Scientist: The target is the putative licABCH operon regulator from Peptostreptococcaceae, possibly a single domain of it: MDTGYVYEDVNVKDFFDRNLYFTDLNCKSKEEVLDFMSDALLKKDIIDEEMKKSYFEREKIATTEIGNMVSMPHGSKGNIKENKIVVGILKEPIDWEYGKVRLVIMLALNNEKILDYEQVFSNIYNKLDTTSKVVNICENKSYEKFIKLF

The starting nanobody, numbered sequentially along its chain, is: QVQLVESGGSLVQPGGSLRLSCAASGRTYPNMTTGWFRQAPGKEREFVAAIDLFLGTTNYADSAKGRFTLSRDNTKNTVYLQMNSLKPDDTAVYYCAARYLKVSGGGSVYEVYWGQGTQVTVSS

Modelled complex:
């Protein structure tokens, strides 16, 4: 592993979509969240059924919680027609695996291409790495303010 | 900062097995890549194996494939290297390393953390 190498920033802003930004979700379980958010991608033909199924399969392997009431679900197989990120803000926090989650960032990214998943993850994580940042996002409920973080 | 503590290094006979542990403490990140490097006397440090903690994927050097297995305990922030069919050529100090991509001020840089090493000796 190398130290001090500088990568050019990935433009994560391009992967968000106002039509994939949901607030006040009334989901009661992790499974309901995964179902709703992956269905949003499926209905837009962004992913296929195999990819939708893989979000559930991946979550069973290990939690996608990243702390501060955030989870970042991602799939591991299936087809993705374009890189998208789905944002879900739950009306109330729900139990996930080890803690409560209110903000869900679902990734539909093609990891086999030029997109470096590490840069996308780290860019997003750095905007969510304290509870106060996450609370601010959940209370604002504004796509315009959210996207300006990136 | 992340602190890494290796354990499990010892003297073993050729053909033997050994399990190394790397425990992470301090501030850890879900997107860290954690792995093992080794350095034999008079040689450069070389890659052995790594696991991406977020994606769960593993990579092995050719010298390790089929003999070494990398695994993790999600609840203990610990990564394990199971070494089987050990050979004298595997004698080295084994270092745990972790990296994550820090995004800041118009750029990104990998931060890399190293443990102090654990000696593995395969003697015949």
């Amino acid at each position: 592993m190398d130290t001090g190498y500088v990568y050019e920033d990935v433009n994560v802003k391009d992967f968000f979509d106002r039509n994939l930004y949901f607030t006040d979700l009334n989901c009661k379980s992790k499974e309901e969240v995964l179902d709703f958010m992956s269905d949003a991608l499926l209905k837009k033909d962004i992913i296929d059924e195999e990819m939708k199924k893989s979000y559930f399969e991946r979550e069973k392997i290990a939690t996608t919680e990243i702390g501060n009431m955030v989870s970042m679900p991602h799939g591991s197989k299936g087809n993705i027609k374009e890189n998208k990120i789905v944002v879900g803000i739950l009306k109330e926090p729900i139990d996930w695996e080890y803690g409560k989650v209110r903000l869900v960032i679902m990734l539909a990214l093609n990891n086999e291409k030029i997109l470096d998943y590490e840069q996308v993850f780290s860019n997003i994580y750095n905007k969510l790495d304290t509870t106060s940042k996450v609370v601010n996002i959940c209370e604002n409920k504004s796509y315009e303010k959210f996207i300006k973080l990136f | 900062q992340v602190q890494l503590v290796e354990s499990g290094g010892s003297l073993v006979q050729p053909g033997g097995s050994l399990r190394l542990s790397c425990a992470a403490s301090g501030r850890t990140y879900p997107n860290m890549t954690t792995g093992w490097f080794r350095q034999a006397p008079g040689k450069e440090r070389e890659f052995v194996a790594a696991i991406d903690l977020f994606l769960g994927t593993t990579n092995y050097a050719d010298s390790a494939k089929g003999r070494f297995t990398l695994s993790r305990d999600n609840t203990k922030n610990t990564v394990y290297l199971q070494m089987n069919s050990l050979k004298p050529d595997d004698t080295a100090v084994y270092y745990c390393a972790a990296r994550y991509l820090k995004v800041s001020g118009g750029g990104s840089v990998y931060e890399v953390y190293w443990g102090q090493g654990t000696q593995v000796t395969v003697s015949s």

Colleague: All structures and binding outcomes here are computed predictions rather than measurements.

Scientist: Is Arg99Glu, in the binder's CDR3, an upgrade over the starting design for binding?

Colleague: No, it's a large predicted downgrade. Arg99 lies against the target's Met1 and forms a salt bridge with its Glu118, whereas the variant cannot be placed reliably. Putting a negative charge opposite Glu118 probably turns attraction into repulsion. The starting sequence remains the working design.

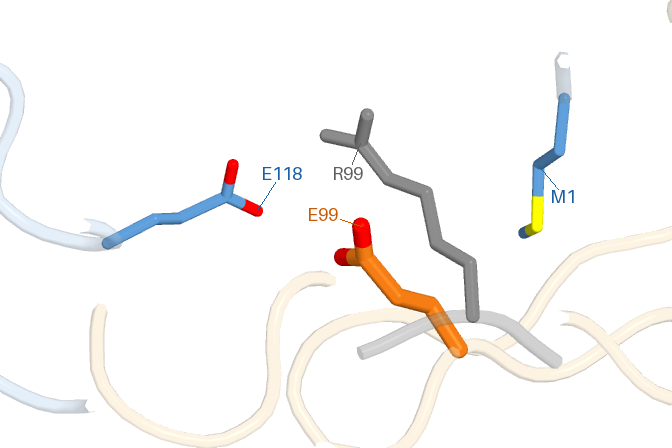
Arg99Glu is overlaid on the earlier pose, with the old side chain gray, the new one orange, and target residues Met1 and Glu118 blue. These views use one predicted model apiece and draw its polar contacts as dashes; the text goes by what most predictions agree on, which may be fewer bonds.

Scientist: Does Asp52Leu, in CDR2, make a poorer binder than the working design?

Colleague: No, it's predicted to make a better one. Asp52 sits near the target's Glu118, another negative charge, while leucine rests against target Tyr117. Relieving repulsion and adding nonpolar contact may both help, though the pose also shifts: binder Phe54 gains target Thr64 and Ile66, and CDR3 loses some hydrogen bonding. Leu52 joins the working design.

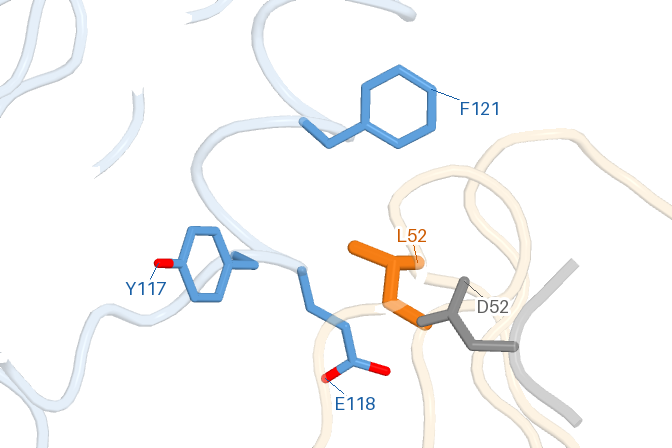
Asp52Leu is shown with target residues Tyr117, Glu118 and Phe121.

Scientist: True or false: the Thr57Asn variant, also edited in CDR2, would outperform the working design.

Colleague: False, the two are expected to tie. Threonine touches the target's Tyr117, and asparagine reaches its Ile114 as well. That extra contact brings no clear benefit, so Thr57 stays.

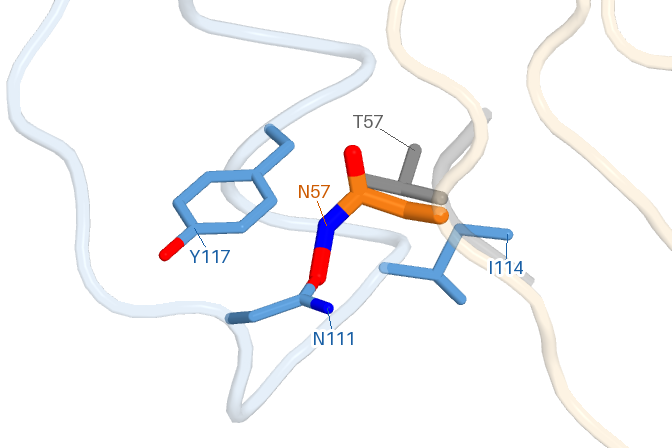
Thr57Asn appears beside target residues Asn111, Ile114 and Tyr117.

Scientist: Is Leu55Phe, in the same loop, an upgrade?

Colleague: Yes, a large predicted upgrade. Leucine meets the target's His74 and Tyr117, and phenylalanine keeps both while extending to Leu107 and Phe121. The broad ring probably fills this largely hydrophobic patch more completely. The pose shifts too, and target Ser122 now hydrogen bonds with binder Leu101 instead of Asn31. Phe55 is carried forward alongside Leu52.

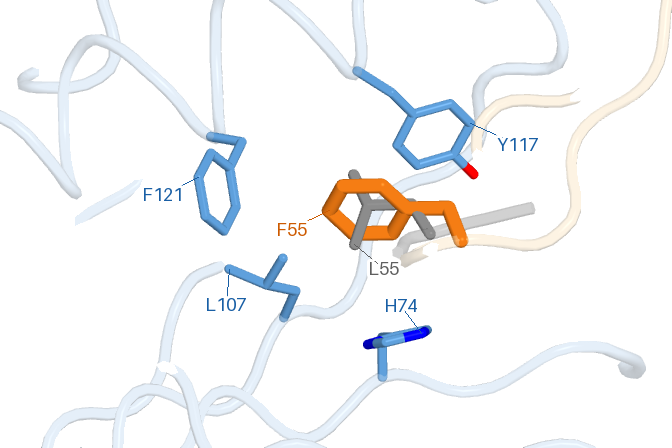
Leu55Phe is shown among target residues His74, Leu107, Tyr117 and Phe121.

Scientist: Is the Leu52Phe variant a poorer binder than this working design?

Colleague: Yes, it's predicted to be far poorer. Leu52 now touches the target's Ile114, Tyr117 and Glu118. Phenylalanine retains these and adds Phe121, so the contacts alone don't explain the loss. The rigid ring may be too bulky for this position. Leu52 stays.

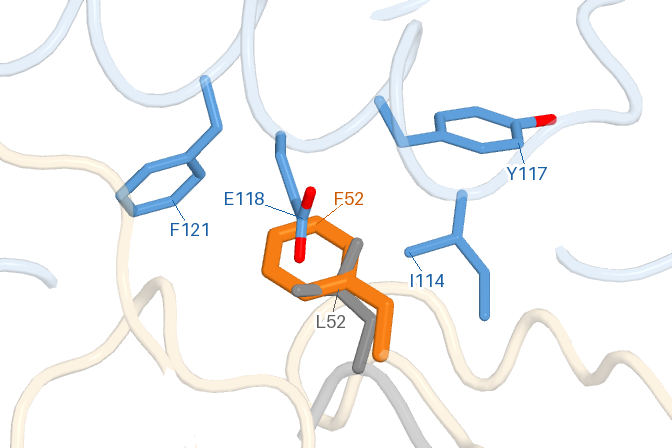
Leu52Phe is drawn with target residues Ile114, Tyr117, Glu118 and Phe121.

Scientist: True or false: Asn31Arg, in CDR1, would improve on the working design.

Colleague: False, it would underperform badly, according to the prediction. Asparagine lies against the target's Phe121. Arginine also reaches target Tyr125, but the neighbouring binder residue Pro30 loses contact with target Ile66. A long, charged side chain may disturb how the loop sits on this hydrophobic surface. Asn31 is kept.

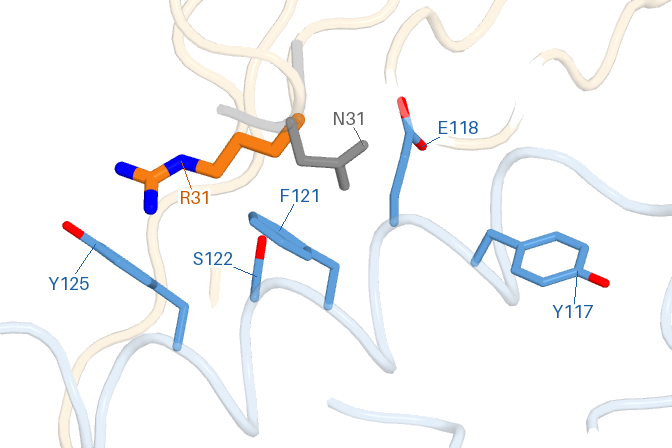
Asn31Arg appears with target residues Tyr117, Glu118, Phe121, Ser122 and Tyr125.

Scientist: Back in CDR2, is Phe55Met an upgrade?

Colleague: No, it's a steep downgrade in predicted binding. Methionine still meets the target's His74, Leu107 and Tyr117, but misses Phe121, just as leucine does. Gains elsewhere, including a hydrogen bond from binder Asn31 to target Ser122, don't compensate. Hydrophobicity without the ring's shape seems insufficient, and Phe55 remains.

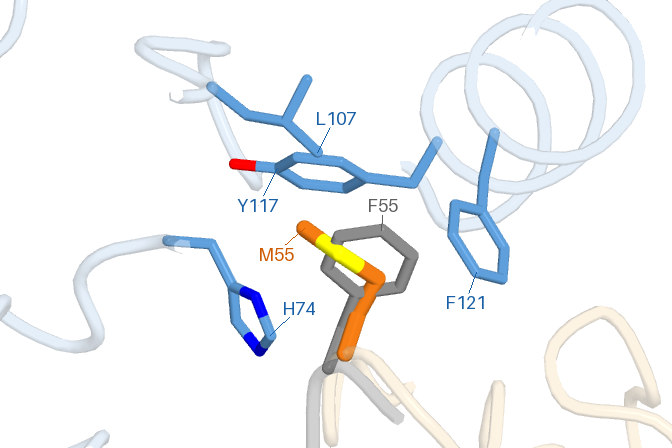
Phe55Met is shown beside target residues His74, Leu107, Tyr117 and Phe121.

Scientist: Does Leu101Glu, in CDR3, give a poorer binder?

Colleague: Yes, a much poorer one is predicted. Leu101 sits against the target's Gln119 and Ser122, with a backbone hydrogen bond to the latter. The variant has no dependable pose from which to read contacts, but repulsion from the target's nearby Glu118 is a plausible cause. The working design keeps Leu101.

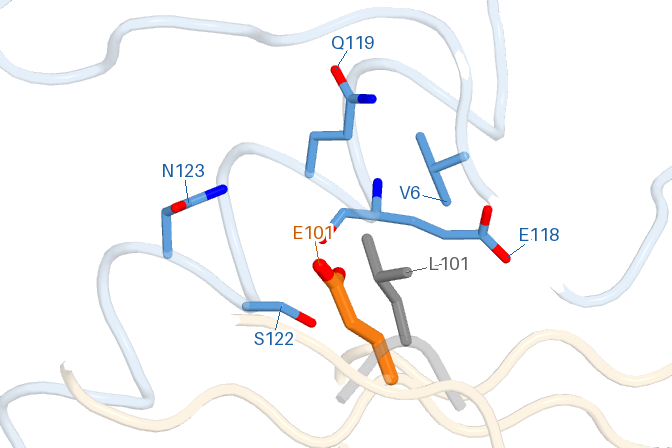
Leu101Glu is overlaid on the earlier pose near target residues Val6, Glu118, Gln119, Ser122 and Asn123.

Scientist: True or false: the Leu52Met variant would outperform the working design.

Colleague: True, it's expected to bind better. Methionine preserves leucine's contacts with the target's Ile114, Tyr117 and Glu118, and adds a backbone hydrogen bond with its Tyr5. A flexible, unbranched chain may settle against this helix more easily than branched leucine or rigid phenylalanine. The working design now carries Met52 and Phe55.

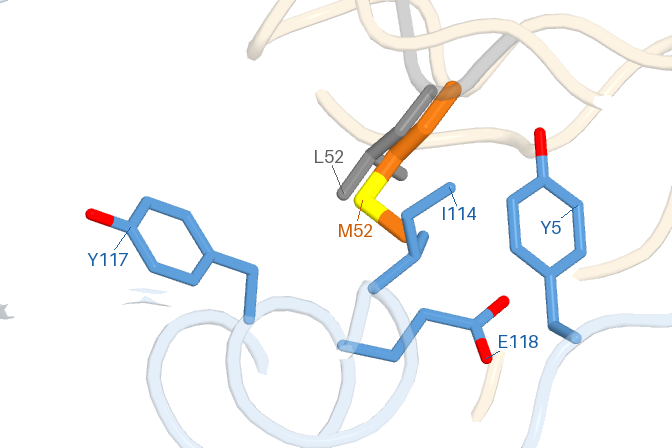
Leu52Met is drawn with target residues Tyr5, Ile114, Tyr117 and Glu118.

Scientist: Is Val112Thr, in CDR3, an upgrade?

Colleague: No, it's a sideways move in predicted binding. Both side chains touch the target's Met1. They have nearly the same shape, and this contact apparently tolerates a hydroxyl in place of a methyl group. Val112 stays.

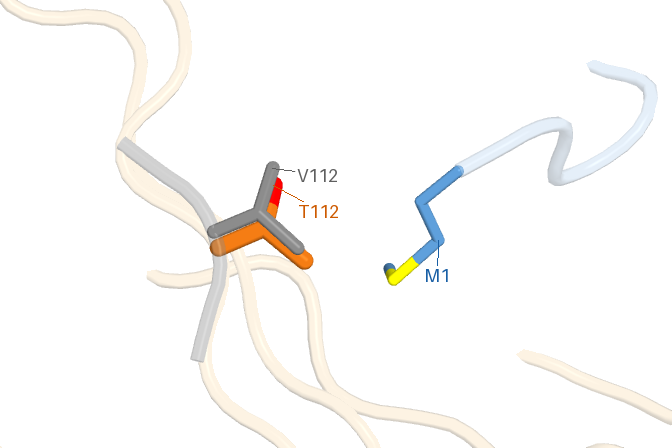
Val112Thr appears next to target residue Met1.

Scientist: Is the Met52Asn variant a poorer binder than the working design?

Colleague: Yes, it's modelled as poorer. Asparagine only grazes the target's Ile114 and Glu118, giving up the contact with Tyr117 and the hydrogen bond with Tyr5. Binder Tyr100 also parts from target Phe121. Asparagine is probably too short and polar to cover this stretch of helix, so Met52 is retained.

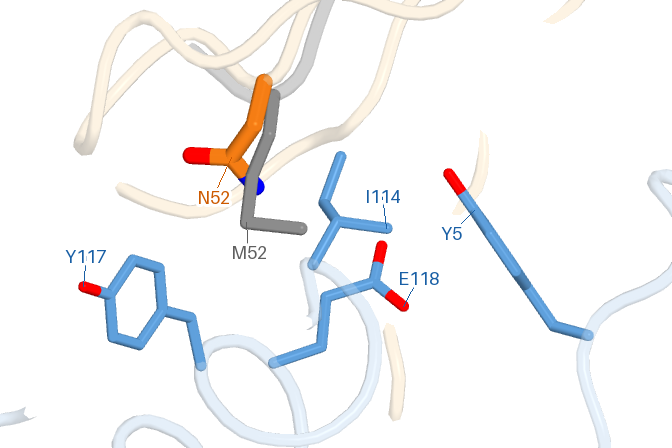
Met52Asn is shown with target residues Tyr5, Ile114, Tyr117 and Glu118.

Scientist: True or false: Tyr110Lys, in CDR3, would give a variant that beats the working design.

Colleague: False, it's predicted to underperform. Tyr110 leans on the target's Glu118 and hydrogen bonds to it, while lysine finds no lasting partner. Binder Thr33 loses its own hydrogen bond to Glu118 as well. An opposite charge seems to be no substitute for a well-placed donor. Tyr110 stays.

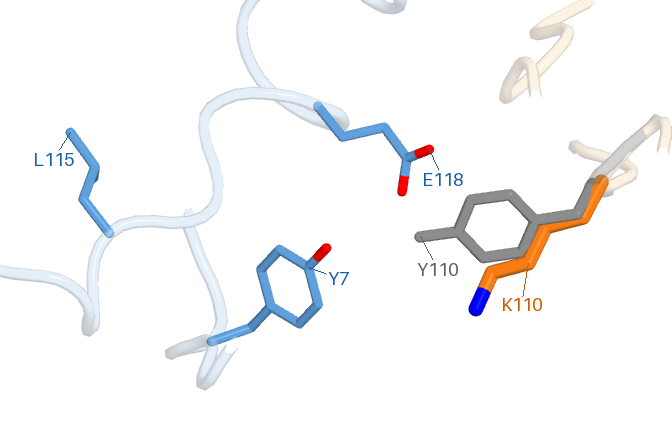
Tyr110Lys is drawn beside target residues Tyr7, Leu115 and Glu118.

Scientist: At the same position, is Tyr110Thr an upgrade?

Colleague: No, it's a predicted downgrade. Threonine also has a hydroxyl, but it makes no consistent contact with the target, and the bond between binder Thr33 and target Glu118 again disappears. Tyrosine's ring probably supplies the reach and rigidity to hold its hydroxyl at Glu118, and the working design keeps it.

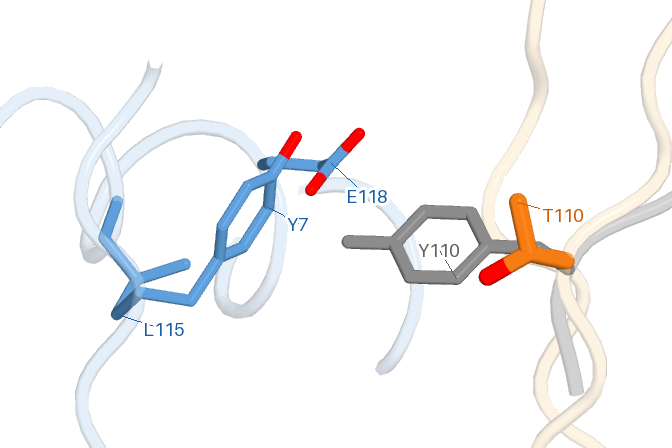
Tyr110Thr appears with target residues Tyr7, Leu115 and Glu118.

Scientist: Does Tyr100Asp, elsewhere in CDR3, make a poorer binder?

Colleague: Yes, far poorer in the prediction. Tyrosine rests against the target's Phe121, whereas aspartate holds on to nothing on the target. Binder Val103 also trades its packing against target Asn123 and Asn126 for a backbone hydrogen bond with Asn126. A small, charged group likely leaves Phe121 less covered and alters how the loop lies. Tyr100 remains.

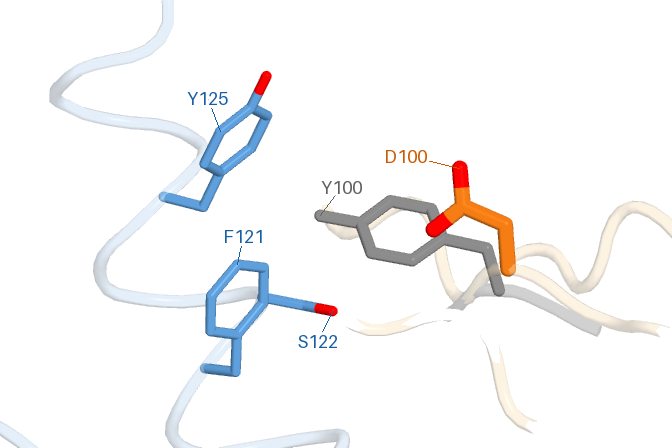
Tyr100Asp is shown near target residues Phe121, Ser122 and Tyr125.

Scientist: True or false: the Phe55Asn variant would outperform the working design.

Colleague: False, its predicted binding falls far short. Asparagine keeps the target's His74 and Tyr117 but loses the hydrophobic Leu107 and Phe121. Binder Met52 picks up Phe121 while Tyr100 lets go of it, and framework Arg72 comes near the target's Arg58, another positive charge. As with leucine and methionine, the missing ring is a likely cause. Phe55 is kept.

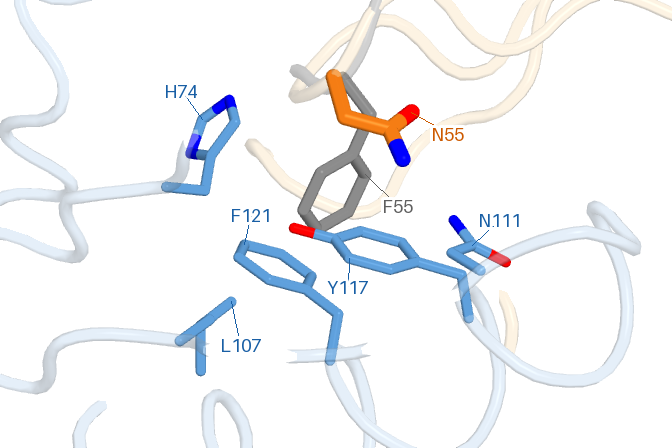
Phe55Asn is drawn among target residues His74, Leu107, Asn111, Tyr117 and Phe121.

Scientist: Next door in CDR2, is Phe54Ala an upgrade?

Colleague: No, it's a major predicted downgrade. Phe54 nestles among the target's Thr64, Ile66, Met72, His74 and Phe121, with backbone hydrogen bonds to Arg58 and His74. Alanine retains only the Phe121 contact, and the pose shifts. Because even the backbone bonds vanish, the ring probably anchors the loop as well as filling space. Phe54 stays.

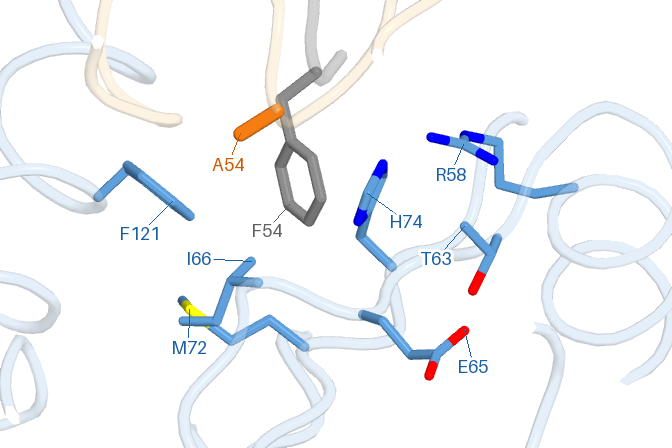
Phe54Ala appears with target residues including Arg58, Ile66, Met72, His74 and Phe121.

Scientist: Is the Leu101His variant, edited in CDR3, a poorer binder?

Colleague: Yes, it's expected to be much poorer. Histidine still touches the target's Gln119 and Ser122 and hydrogen bonds to Ser122, but lacks leucine's contact with Glu118. Binder Tyr110 also loses its hydrogen bond to Glu118, and binder Tyr100 leaves target Phe121. The polar ring may unsettle CDR3, outweighing new contacts with target Gly4 and Tyr7. Leu101 is retained.

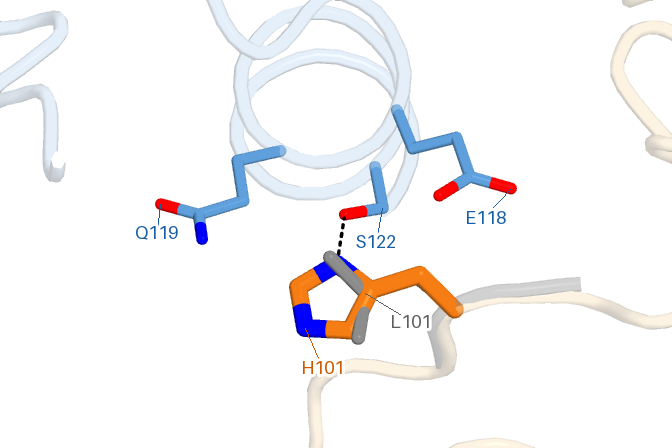
Leu101His is shown beside target residues Glu118, Gln119 and Ser122.

Scientist: Which design comes out best overall?

Colleague: The one carrying Asp52Met and Leu55Phe relative to the start. It is predicted to bind far better than the starting nanobody, and its interface is modelled with confidence.

Its sequence is: QVQLVESGGSLVQPGGSLRLSCAASGRTYPNMTTGWFRQAPGKEREFVAAIMLFFGTTNYADSAKGRFTLSRDNTKNTVYLQMNSLKPDDTAVYYCAARYLKVSGGGSVYEVYWGQGTQVTVSS

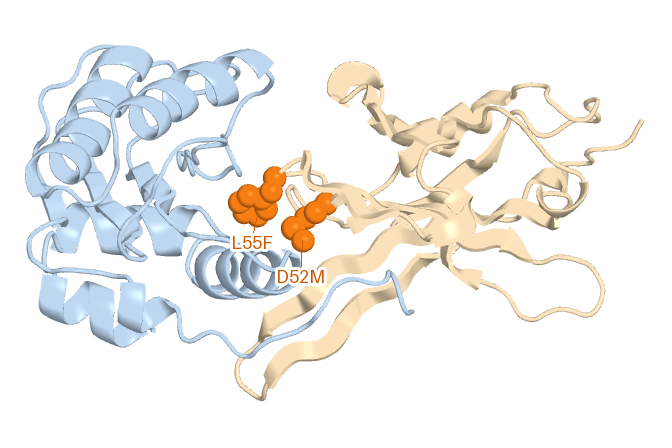
The whole final complex shows the target in pale blue and the binder in pale orange, with the changed side chains, Met52 and Phe55, as orange spheres.

Scientist: So what does this target want from a binder?

Colleague: The predictions favor a closely fitted, hydrophobic CDR2. That means phenylalanine at binder position 54, against the target's Ile66, Met72 and His74, and another at 55, reaching its Leu107 and Phe121. Position 52 does best with a flexible nonpolar chain along target Ile114 and Tyr117, with methionine ahead of leucine. Binder Tyr100 and Asn31 also touch target Phe121 and appear worth preserving.

Around the target's Glu118, they favor a salt bridge from binder Arg99, hydrogen bonds from Thr33 and Tyr110, and leucine at 101 lying alongside. Binder positions 57 and 112 each tolerate a modest edit without predicted gain.

They disfavor acidic side chains at binder positions 52, 99, 100 and 101, and removing the aromatic rings at 54, 55, 100 or 110. Extra bulk needs care too: phenylalanine at 52 and arginine at 31 each touch more of the target, yet both are predicted to weaken binding greatly.